# Design review: a minibinder for acyl-CoA thioester hydrolase

The target is an acyl-CoA thioester hydrolase from Alphaproteobacteria.

Target sequence: MNDSLSPTDDPRLAGTPTDRISDAARTRFRIDPGWHFGFERLVEWSDVDAFRHANHTSFLLWFEAARNRYLQAAGLPRLSADTPGPVMMSLEARYLLPLAYYDPVFVTARVRSMRRTSFVMEYAAWGEAGCHASCTAVLVLMINATGEKVAIPDGVRTAIRALDAPSEEGA

Starting binder sequence: GPLSLDQHAERLREMGVEVERDDTQEKSRLIFDAGNDADVITFVLSTAHRFTIWREGDGLRVEIIDS

Modelled complex:
């Protein structure tokens, strides 16, 4: 029996990346078919402003969480001063619909393209009306102590291909 | 409601930012250097409905796009 001892035993980390968005969640949040990785949360009191809507900066924090979970699941080591980590080179965001206190939101991430040391990630926040915000980031893998750009490790690249099949020009 | 491009430009200029406006594309946009000014960046992140921020030199450059 070829059993895996991977984090598949944690329901929140479900065994393969393709299974992280349940059919129920995809239907409830109207998540487009090209997204495969994400997590659900509630809009908390700390996320909202005085008018009871999520601050724009709250969306960005949710996207940062999705990025970190995605890269850990793909096998990138935890962030530390002496291991390669993602450095954001650019960020583009669009805020389409507000979210209110205690609204459920599903936060997704995917890799659109990869090069040798850089990659483009997309993020979206989905409410029950569909997409409420989207974001695109260009990231470079670097060792923070030296500023040195580092190639995406082969294992990480393989995991990302399996999940999102990104374009790889200049890889 | 959301700030207009003119309102964004006015607020940025009050913060000491030189703001360029580009009306040559399908959507008008403001373009400016935020440097490393946290107050300028926070203002953009908190109020703009469509924007791009990227590293340029040792600081950040910003584009606010009319939504």
């Amino acid at each position: 029996m070829n059993d895996s001892l991977s984090p598949t035993d944690d329901p929140r980390l479900a065994g393969t990346p393709t299974d992280r968005i349940s059919d129920a969640a995809r239907t409830r949040f109207r998540i487009d078919p090209g997204w495969h990785f994400g997590f659900e949360r509630l809009v908390e009191w700390s996320d909202v402003d005085a008018f009871r809507h999520a601050n724009h900066t709250s969306f960005l924090l949710w996207f940062e969480a999705a990025r970190n979970r995605y890269l850990q699941a793909a096998g990138l080591p935890r962030l530390s001063a002496d291991t390669p980590g993602p450095v954001m080179m650019s960020l583009e965001a669009r805020y389409l619909l507000p979210l209110a206190y205690y609204d459920p939101v599903f936060v997704t991430a995917r890799v659109r393209s990869m090069r040798r040391t850089s990659f483009v990630m997309e993020y979206a926040a989905w409410g029950e009306a569909g997409c409420h915000a989207s974001c695109t980031a260009v990231l470079v893998l670097m060792i923070n102590a030296t500023g040195e750009k580092v190639a995406i490790p082969d294992g990480v690249r393989t995991a990302i291909r399996a999940l999102d099949a990104p374009s790889e020009e200049g890889a | 409601g959301p700030l207009s491009l003119d309102q964004h430009a006015e607020r940025l200029r009050e913060m000491g930012v030189e703001v360029e406006r580009d009306d040559t594309q399908e959507k008008s946009r403001l373009i400016f250097d935020a440097g490393n000014d946290a107050d300028v960046i926070t203002f953009v992140l908190s109020t703009a409905h469509r924007f791009t921020i990227w590293r340029e030199g040792d600081g950040l450059r910003v584009e606010i796009i009319d939504s």

All structures and binding effects described here are computed predictions, and none has been measured.

## 1. His49Asn

With His49Asn, predicted binding is stronger than for the starting design. His49 sits in a binder loop, where it rests against target His56 and forms a backbone hydrogen bond with target Tyr95. Asn49 keeps the link to Tyr95 and replaces the packing against His56 with a hydrogen bond. A compact amide can both donate and accept hydrogen bonds, which plausibly makes it a better partner for the target's imidazole than another ring. This candidate becomes the current lead.

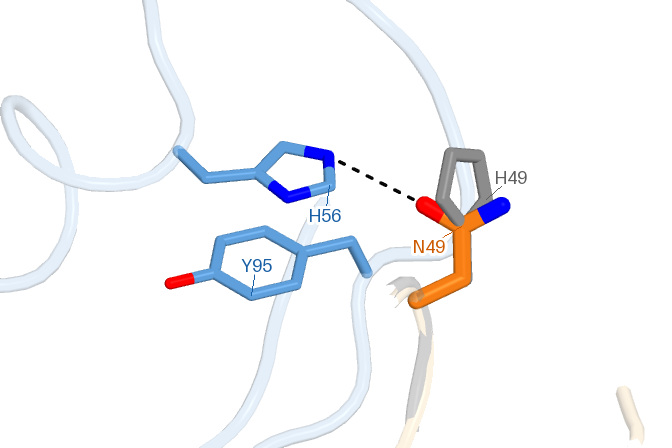
His49Asn is shown with the old side chain in gray, the new one in orange, and target His56 and Tyr95 in blue. The close-ups each come from a single predicted structure, whose polar contacts are dashed; the text goes by what most predictions agree on, which may be fewer bonds.

## 2. Ala48Thr/Phe51Met/Arg55Ala

Ala48Thr/Phe51Met/Arg55Ala ranks far lower than the current lead. In the lead, the backbone of binder loop residue Ala48 hydrogen-bonds to target His56. On the binder's third strand, Phe51 lies against target Ala93, while Arg55 lies against target Met89 and bonds to the backbone of target Met88.

The candidate cannot be placed reliably on the target, so its new contacts are unknown. It removes an aromatic ring and a long polar side chain while adding a branched residue to the loop, and any of these could contribute. None of the mutations is kept.

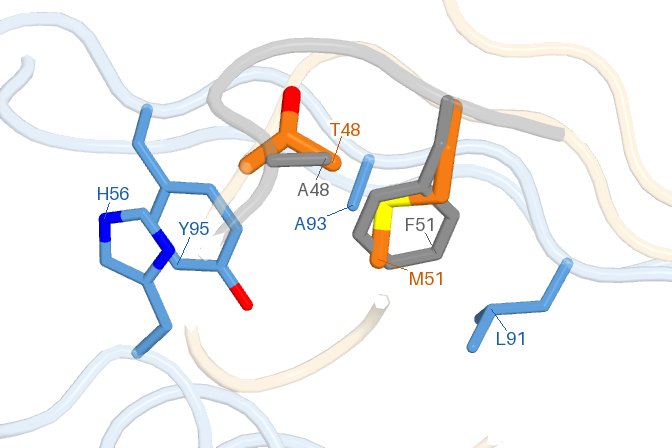
Phe51Met and Ala48Thr are laid onto the earlier design's pose, beside target His56, Leu91, Ala93 and Tyr95.

## 3. Ser46Arg

Ser46Arg leaves predicted binding essentially unchanged. Ser46, in the binder's second helix, only grazes target His56 and Thr57, and the much longer arginine does no more. Nearby, binder Leu45 loses its contact with target Leu60, with no evident net cost. Position 46 appears to lie at the margin of the interface, where extra length and charge find little to engage. The current lead keeps its serine.

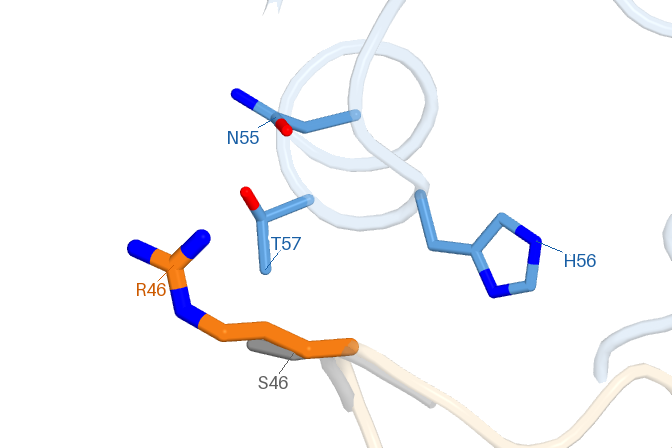
Ser46Arg is shown near target Asn55, His56 and Thr57.

## 4. Ala48Ser

Ala48Ser is expected to hurt binding. Both alanine and serine at this binder loop position hydrogen-bond to target His56 through the backbone, so the contacts do not explain the difference. One possibility is that the added hydroxyl finds no useful partner or shifts the loop's preferred shape. Ala48 stays.

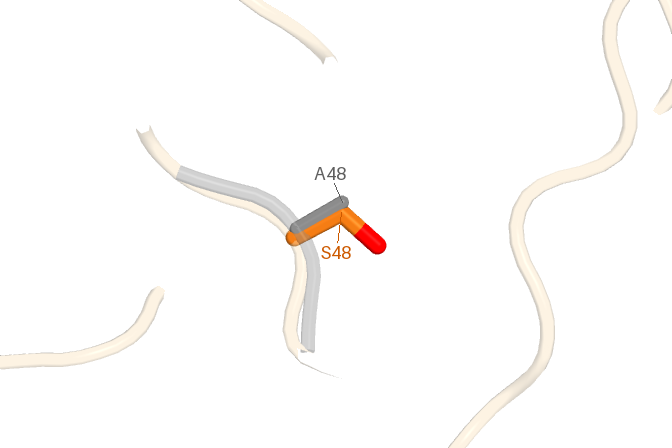
Ala48Ser is shown in close-up, with no target residue near enough to be drawn.

## 5. Phe51Met

On its own, Phe51Met comes out behind the current lead in the prediction. Binder Phe51 pairs its backbone with that of target Ala93 and also presses against that residue. Met51 preserves the backbone hydrogen bond but loses the packing. Methionine is hydrophobic too, so the result suggests that the site prefers a broad, rigid ring to a narrow, flexible chain.

The loss is smaller than in candidate 2, which implies that the mutations at binder positions 48 and 55, separately or together, add to the cost there. Phe51 is retained.

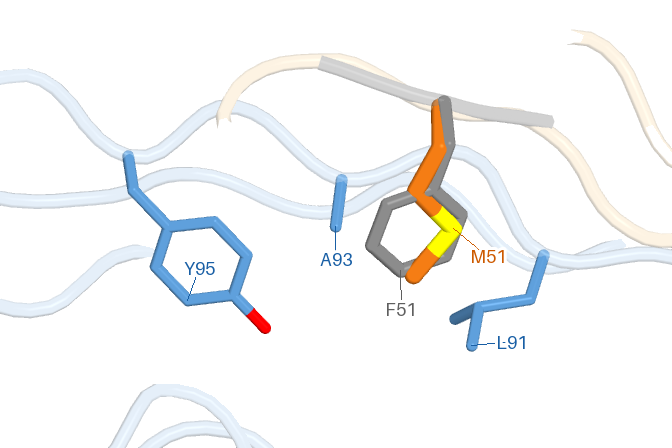
Phe51Met is shown with target Leu91, Ala93 and Tyr95.

## 6. Arg55Leu

The Arg55Leu candidate is expected to be a weaker binder than the current lead. Leucine reproduces much of what arginine does on the binder's third strand, including the backbone pairing with target Met89 and the packing against it. What disappears is the hydrogen bond to the backbone of target Met88, which a hydrocarbon side chain cannot make. That missing polar contact is the likely reason for the drop, and the mutation is set aside.

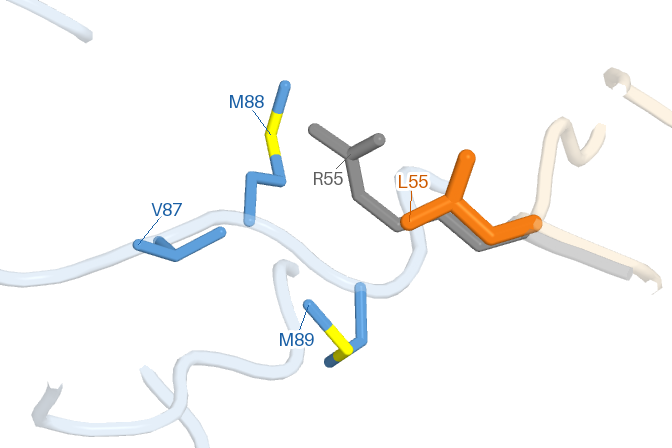
Arg55Leu is shown alongside target Val87, Met88 and Met89.

## 7. Arg55Pro

Predicted binding is far weaker with Arg55Pro. Proline still touches target Met89, but it loses both the hydrogen bond to target Met88 and the backbone pairing with Met89. Contacts also shift further away: binder Asn49 gives up its hydrogen bond to target His56, and the backbone of binder Ser46 forms one instead.

Proline has no amide hydrogen to donate, and its ring restricts the backbone in a way that fits poorly within a paired strand. Disruption of that pairing probably explains why it costs more than leucine. The current lead keeps Arg55.

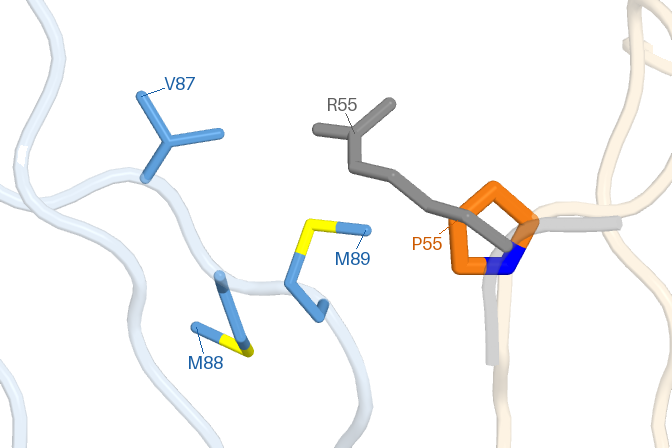
Arg55Pro is shown alongside target Val87, Met88 and Met89.

## 8. Ile53Phe

Ile53Phe ranks lower than the current lead. Ile53, on the binder's third strand, makes a backbone hydrogen bond with target Leu91. Phe53 keeps that bond and adds packing against Leu91, so the contacts alone do not account for the result. The ring may be awkward to accommodate, or it may suit the binder's own fold less well. An added hydrophobic contact does not guarantee a better prediction, and the mutation is not kept.

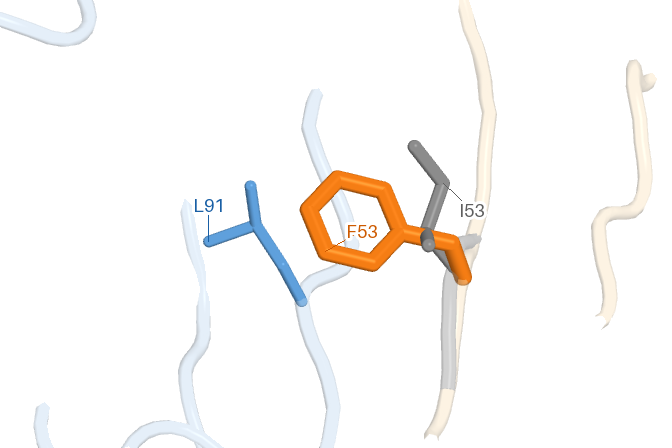
Ile53Phe is shown next to target Leu91.

## 9. Arg50Tyr

Arg50Tyr comes out ahead in the prediction. Arg50, on the binder's third strand, lies against target Arg94, bringing positive charges close together. Tyr50 keeps the packing against Arg94 without the charge, and it also contacts and hydrogen-bonds to target Glu92.

Relief of repulsion and the new hydrogen bond may both contribute, since a neutral ring with a polar group suits a patch where acidic and basic side chains are neighbors. Binder Lys27 now sits near target Arg94, so some like-charge proximity remains. The candidate becomes the current lead, carrying His49Asn/Arg50Tyr.

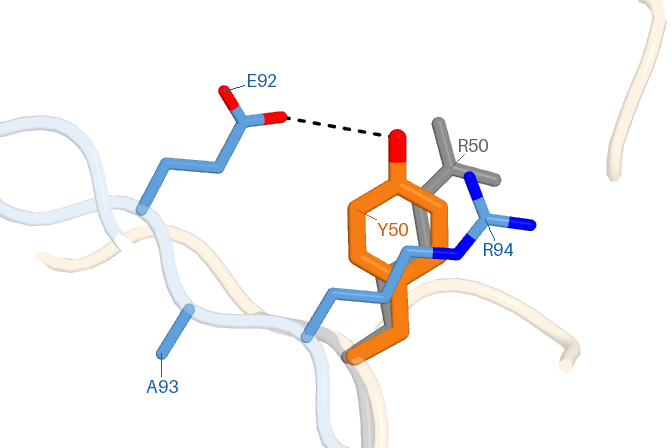
Arg50Tyr is shown with target Glu92, Ala93 and Arg94.

## 10. Ser46Arg/Thr52Ile/Arg55Asn

Ser46Arg/Thr52Ile/Arg55Asn ranks about level with the current lead. Binder Arg46 brushes target His56 and Thr57, as serine does, and just reaches target Asn55. Binder Ile52 rests against target Glu92 like the threonine it replaces. At binder position 55, asparagine preserves arginine's contacts, including the hydrogen bond to the backbone of target Met88 and the pairing and packing with target Met89.

Set beside Arg55Leu, this suggests that hydrogen bonding matters more at position 55 than positive charge. The asparagine is not tested alone, however, and the mutations could offset one another. The lead is unchanged.

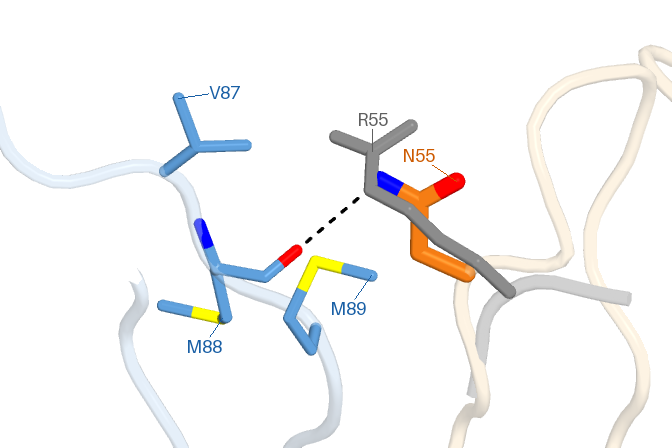
The binder's Arg55Asn mutation is shown with target Val87, Met88 and Met89.

## 11. Phe51Ser

Phe51Ser is expected to be a much weaker binder than the current lead. Binder Phe51 provides packing and backbone pairing at target Ala93, whereas the serine candidate yields no trustworthy bound arrangement from which to read contacts. Serine is small and polar, and it removes nearly all the nonpolar surface that methionine partly preserves. Together, these substitutions point to the ring as an important support for the interface, the binder's fold or both. Phe51 stays.

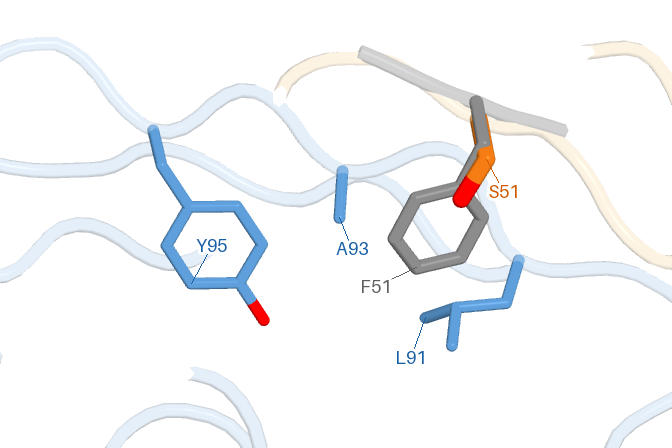
Phe51Ser is laid onto the earlier design's pose, beside target Leu91, Ala93 and Tyr95.

## 12. Ala48His

With Ala48His, the candidate falls far behind in the prediction. The backbone hydrogen bond from this binder loop position to target His56 is present before and after, leaving the large loss unexplained by the contacts. As with serine, a less favorable loop shape or a poorly satisfied polar group is possible. The current lead retains alanine.

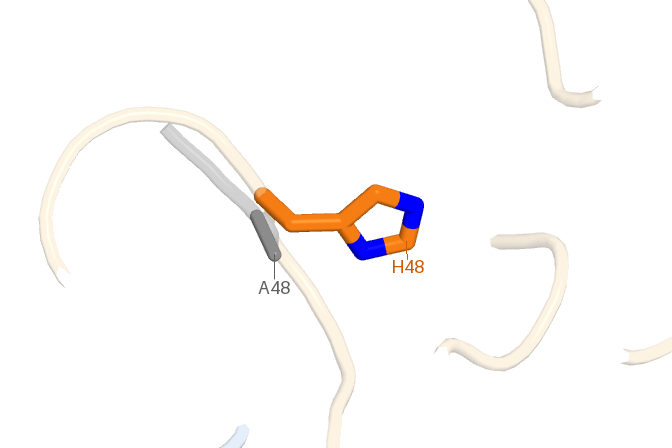
Ala48His is shown in close-up, with no target residue within drawing range.

## 13. Ser46Arg

Ser46Arg, now made alone on the lead containing Tyr50, again makes no appreciable difference to predicted binding. Binder Ser46 has only glancing contact with target His56 and Thr57, and arginine extends that light contact to target Asn55. The agreement with candidate 3 supports reading this helix position as peripheral. The mutation is not carried forward.

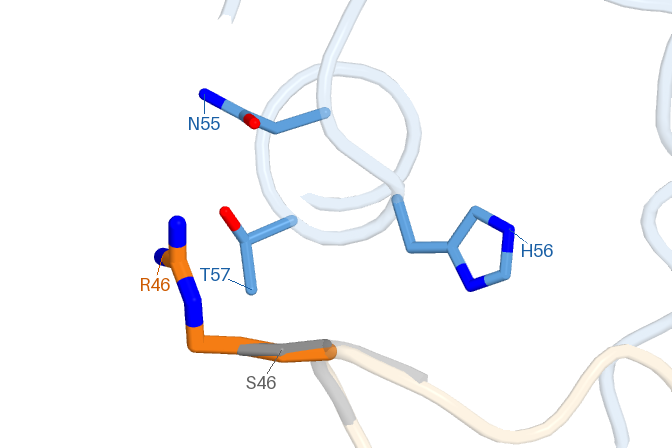
Ser46Arg is shown with target Asn55, His56 and Thr57.

## 14. Ala48Phe

Ala48Phe weakens predicted binding. The binder's backbone hydrogen bond to target His56 survives, and neighboring binder Asn49 even gains packing against target Tyr95, so the contacts again offer no cause. Phenylalanine is larger than histidine yet costs less, which argues against a simple penalty for size. Still, serine, histidine and phenylalanine all rank below alanine, suggesting that this loop is best served by a plain methyl group. Ala48 is kept.

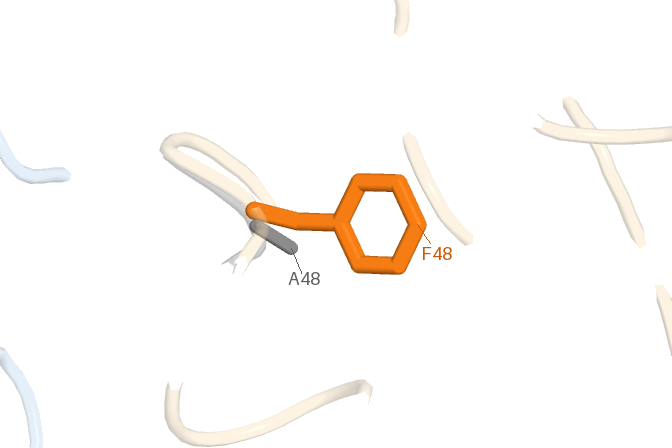
Ala48Phe is shown in close-up, with no target residue close enough to appear.

## 15. Tyr50His/Thr52Lys/Ile53Met

Tyr50His/Thr52Lys/Ile53Met is expected to be a stronger binder than the current lead. All three mutations lie on the binder's third strand. His50 keeps tyrosine's hydrogen bond to target Glu92 and its contact with target Arg94, though it no longer packs against Glu92. Lys52 lies against Glu92 as threonine does, and Met53 maintains the backbone pairing with target Leu91. The unchanged binder Phe51 gains a contact with Leu91.

Lysine's positive charge may complement Glu92, although no salt bridge is modelled, and flexible methionine may give the Phe51 ring room to settle. These are inferences, and no single mutation can take the credit. All three pass into the current lead.

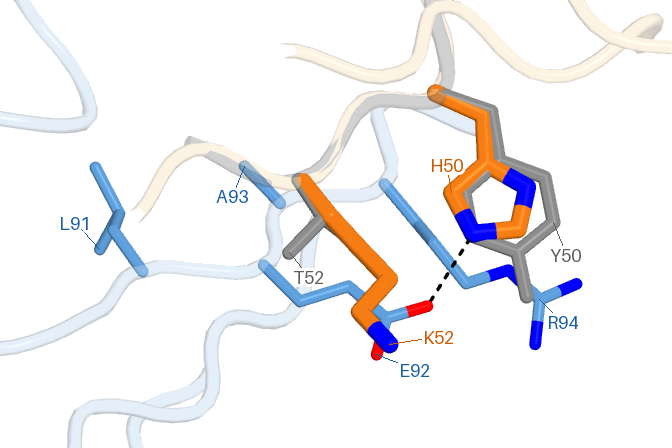
Tyr50His and Thr52Lys are shown with target Leu91, Glu92, Ala93 and Arg94.

## 16. Phe51Tyr

Phe51Tyr comes out roughly even with the current lead in the prediction. Binder Tyr51 keeps the backbone pairing and packing at target Ala93. It gives up phenylalanine's contact with target Leu91 and instead leans against target Tyr95 and hydrogen-bonds to it. The exchange appears to balance, and it fits the view that an aromatic ring is the main requirement here. The lead keeps Phe51.

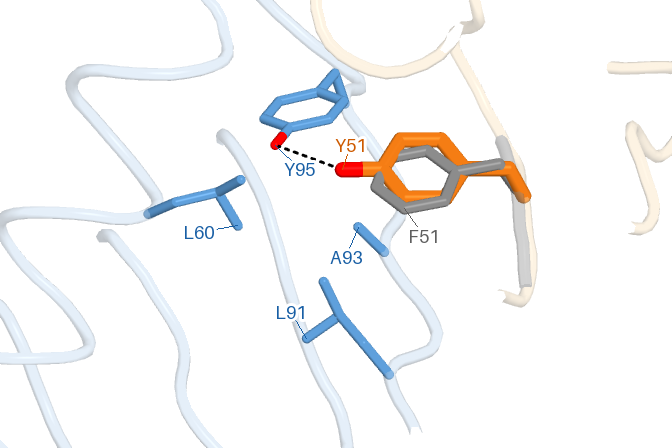
Phe51Tyr is shown with target Leu60, Leu91, Ala93 and Tyr95.

## The resulting design

Candidate 15 is the best design overall, differing from the start by His49Asn/Arg50His/Thr52Lys/Ile53Met. Its predicted binding is far stronger than that of the starting design, and its interface is modelled with confidence.

Final binder sequence: GPLSLDQHAERLREMGVEVERDDTQEKSRLIFDAGNDADVITFVLSTANHFKMWREGDGLRVEIIDS

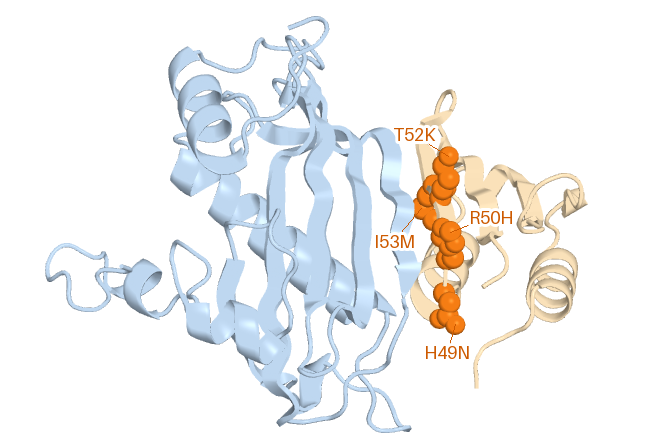
The whole final complex is shown with the target in pale blue, the binder in pale orange and the side chains that differ from the start as orange spheres.

## What this target wants from a binder

The predictions favor a binder that pairs with the target strand running from Met89 to Tyr95. Binder positions 49, 51, 53 and 55 make backbone hydrogen bonds with target Tyr95, Ala93, Leu91 and Met89, respectively. Binder Trp54 against target Ser90 and binder Leu45 against target Leu60 add packing, though neither position is varied here.

Along the binder strand, the clearest preference is for an aromatic ring at position 51, either phenylalanine or tyrosine. Position 50 favors a polar ring, such as tyrosine or histidine, that can bond to target Glu92 while lying against target Arg94. Position 55 appears to need a hydrogen-bond donor for the backbone of target Met88, supplied by arginine or possibly asparagine. Binder Lys52 and Met53 are supported only as a set with His50. In the binder loop facing target His56, the predictions favor Ala48 and Asn49, while helix position 46 accepts serine and arginine about equally.

The changes to avoid, on these predictions, are proline or leucine at binder position 55, loss of the ring at 51, phenylalanine at 53, replacement of Ala48, and an arginine at 50 facing the target's own Arg94.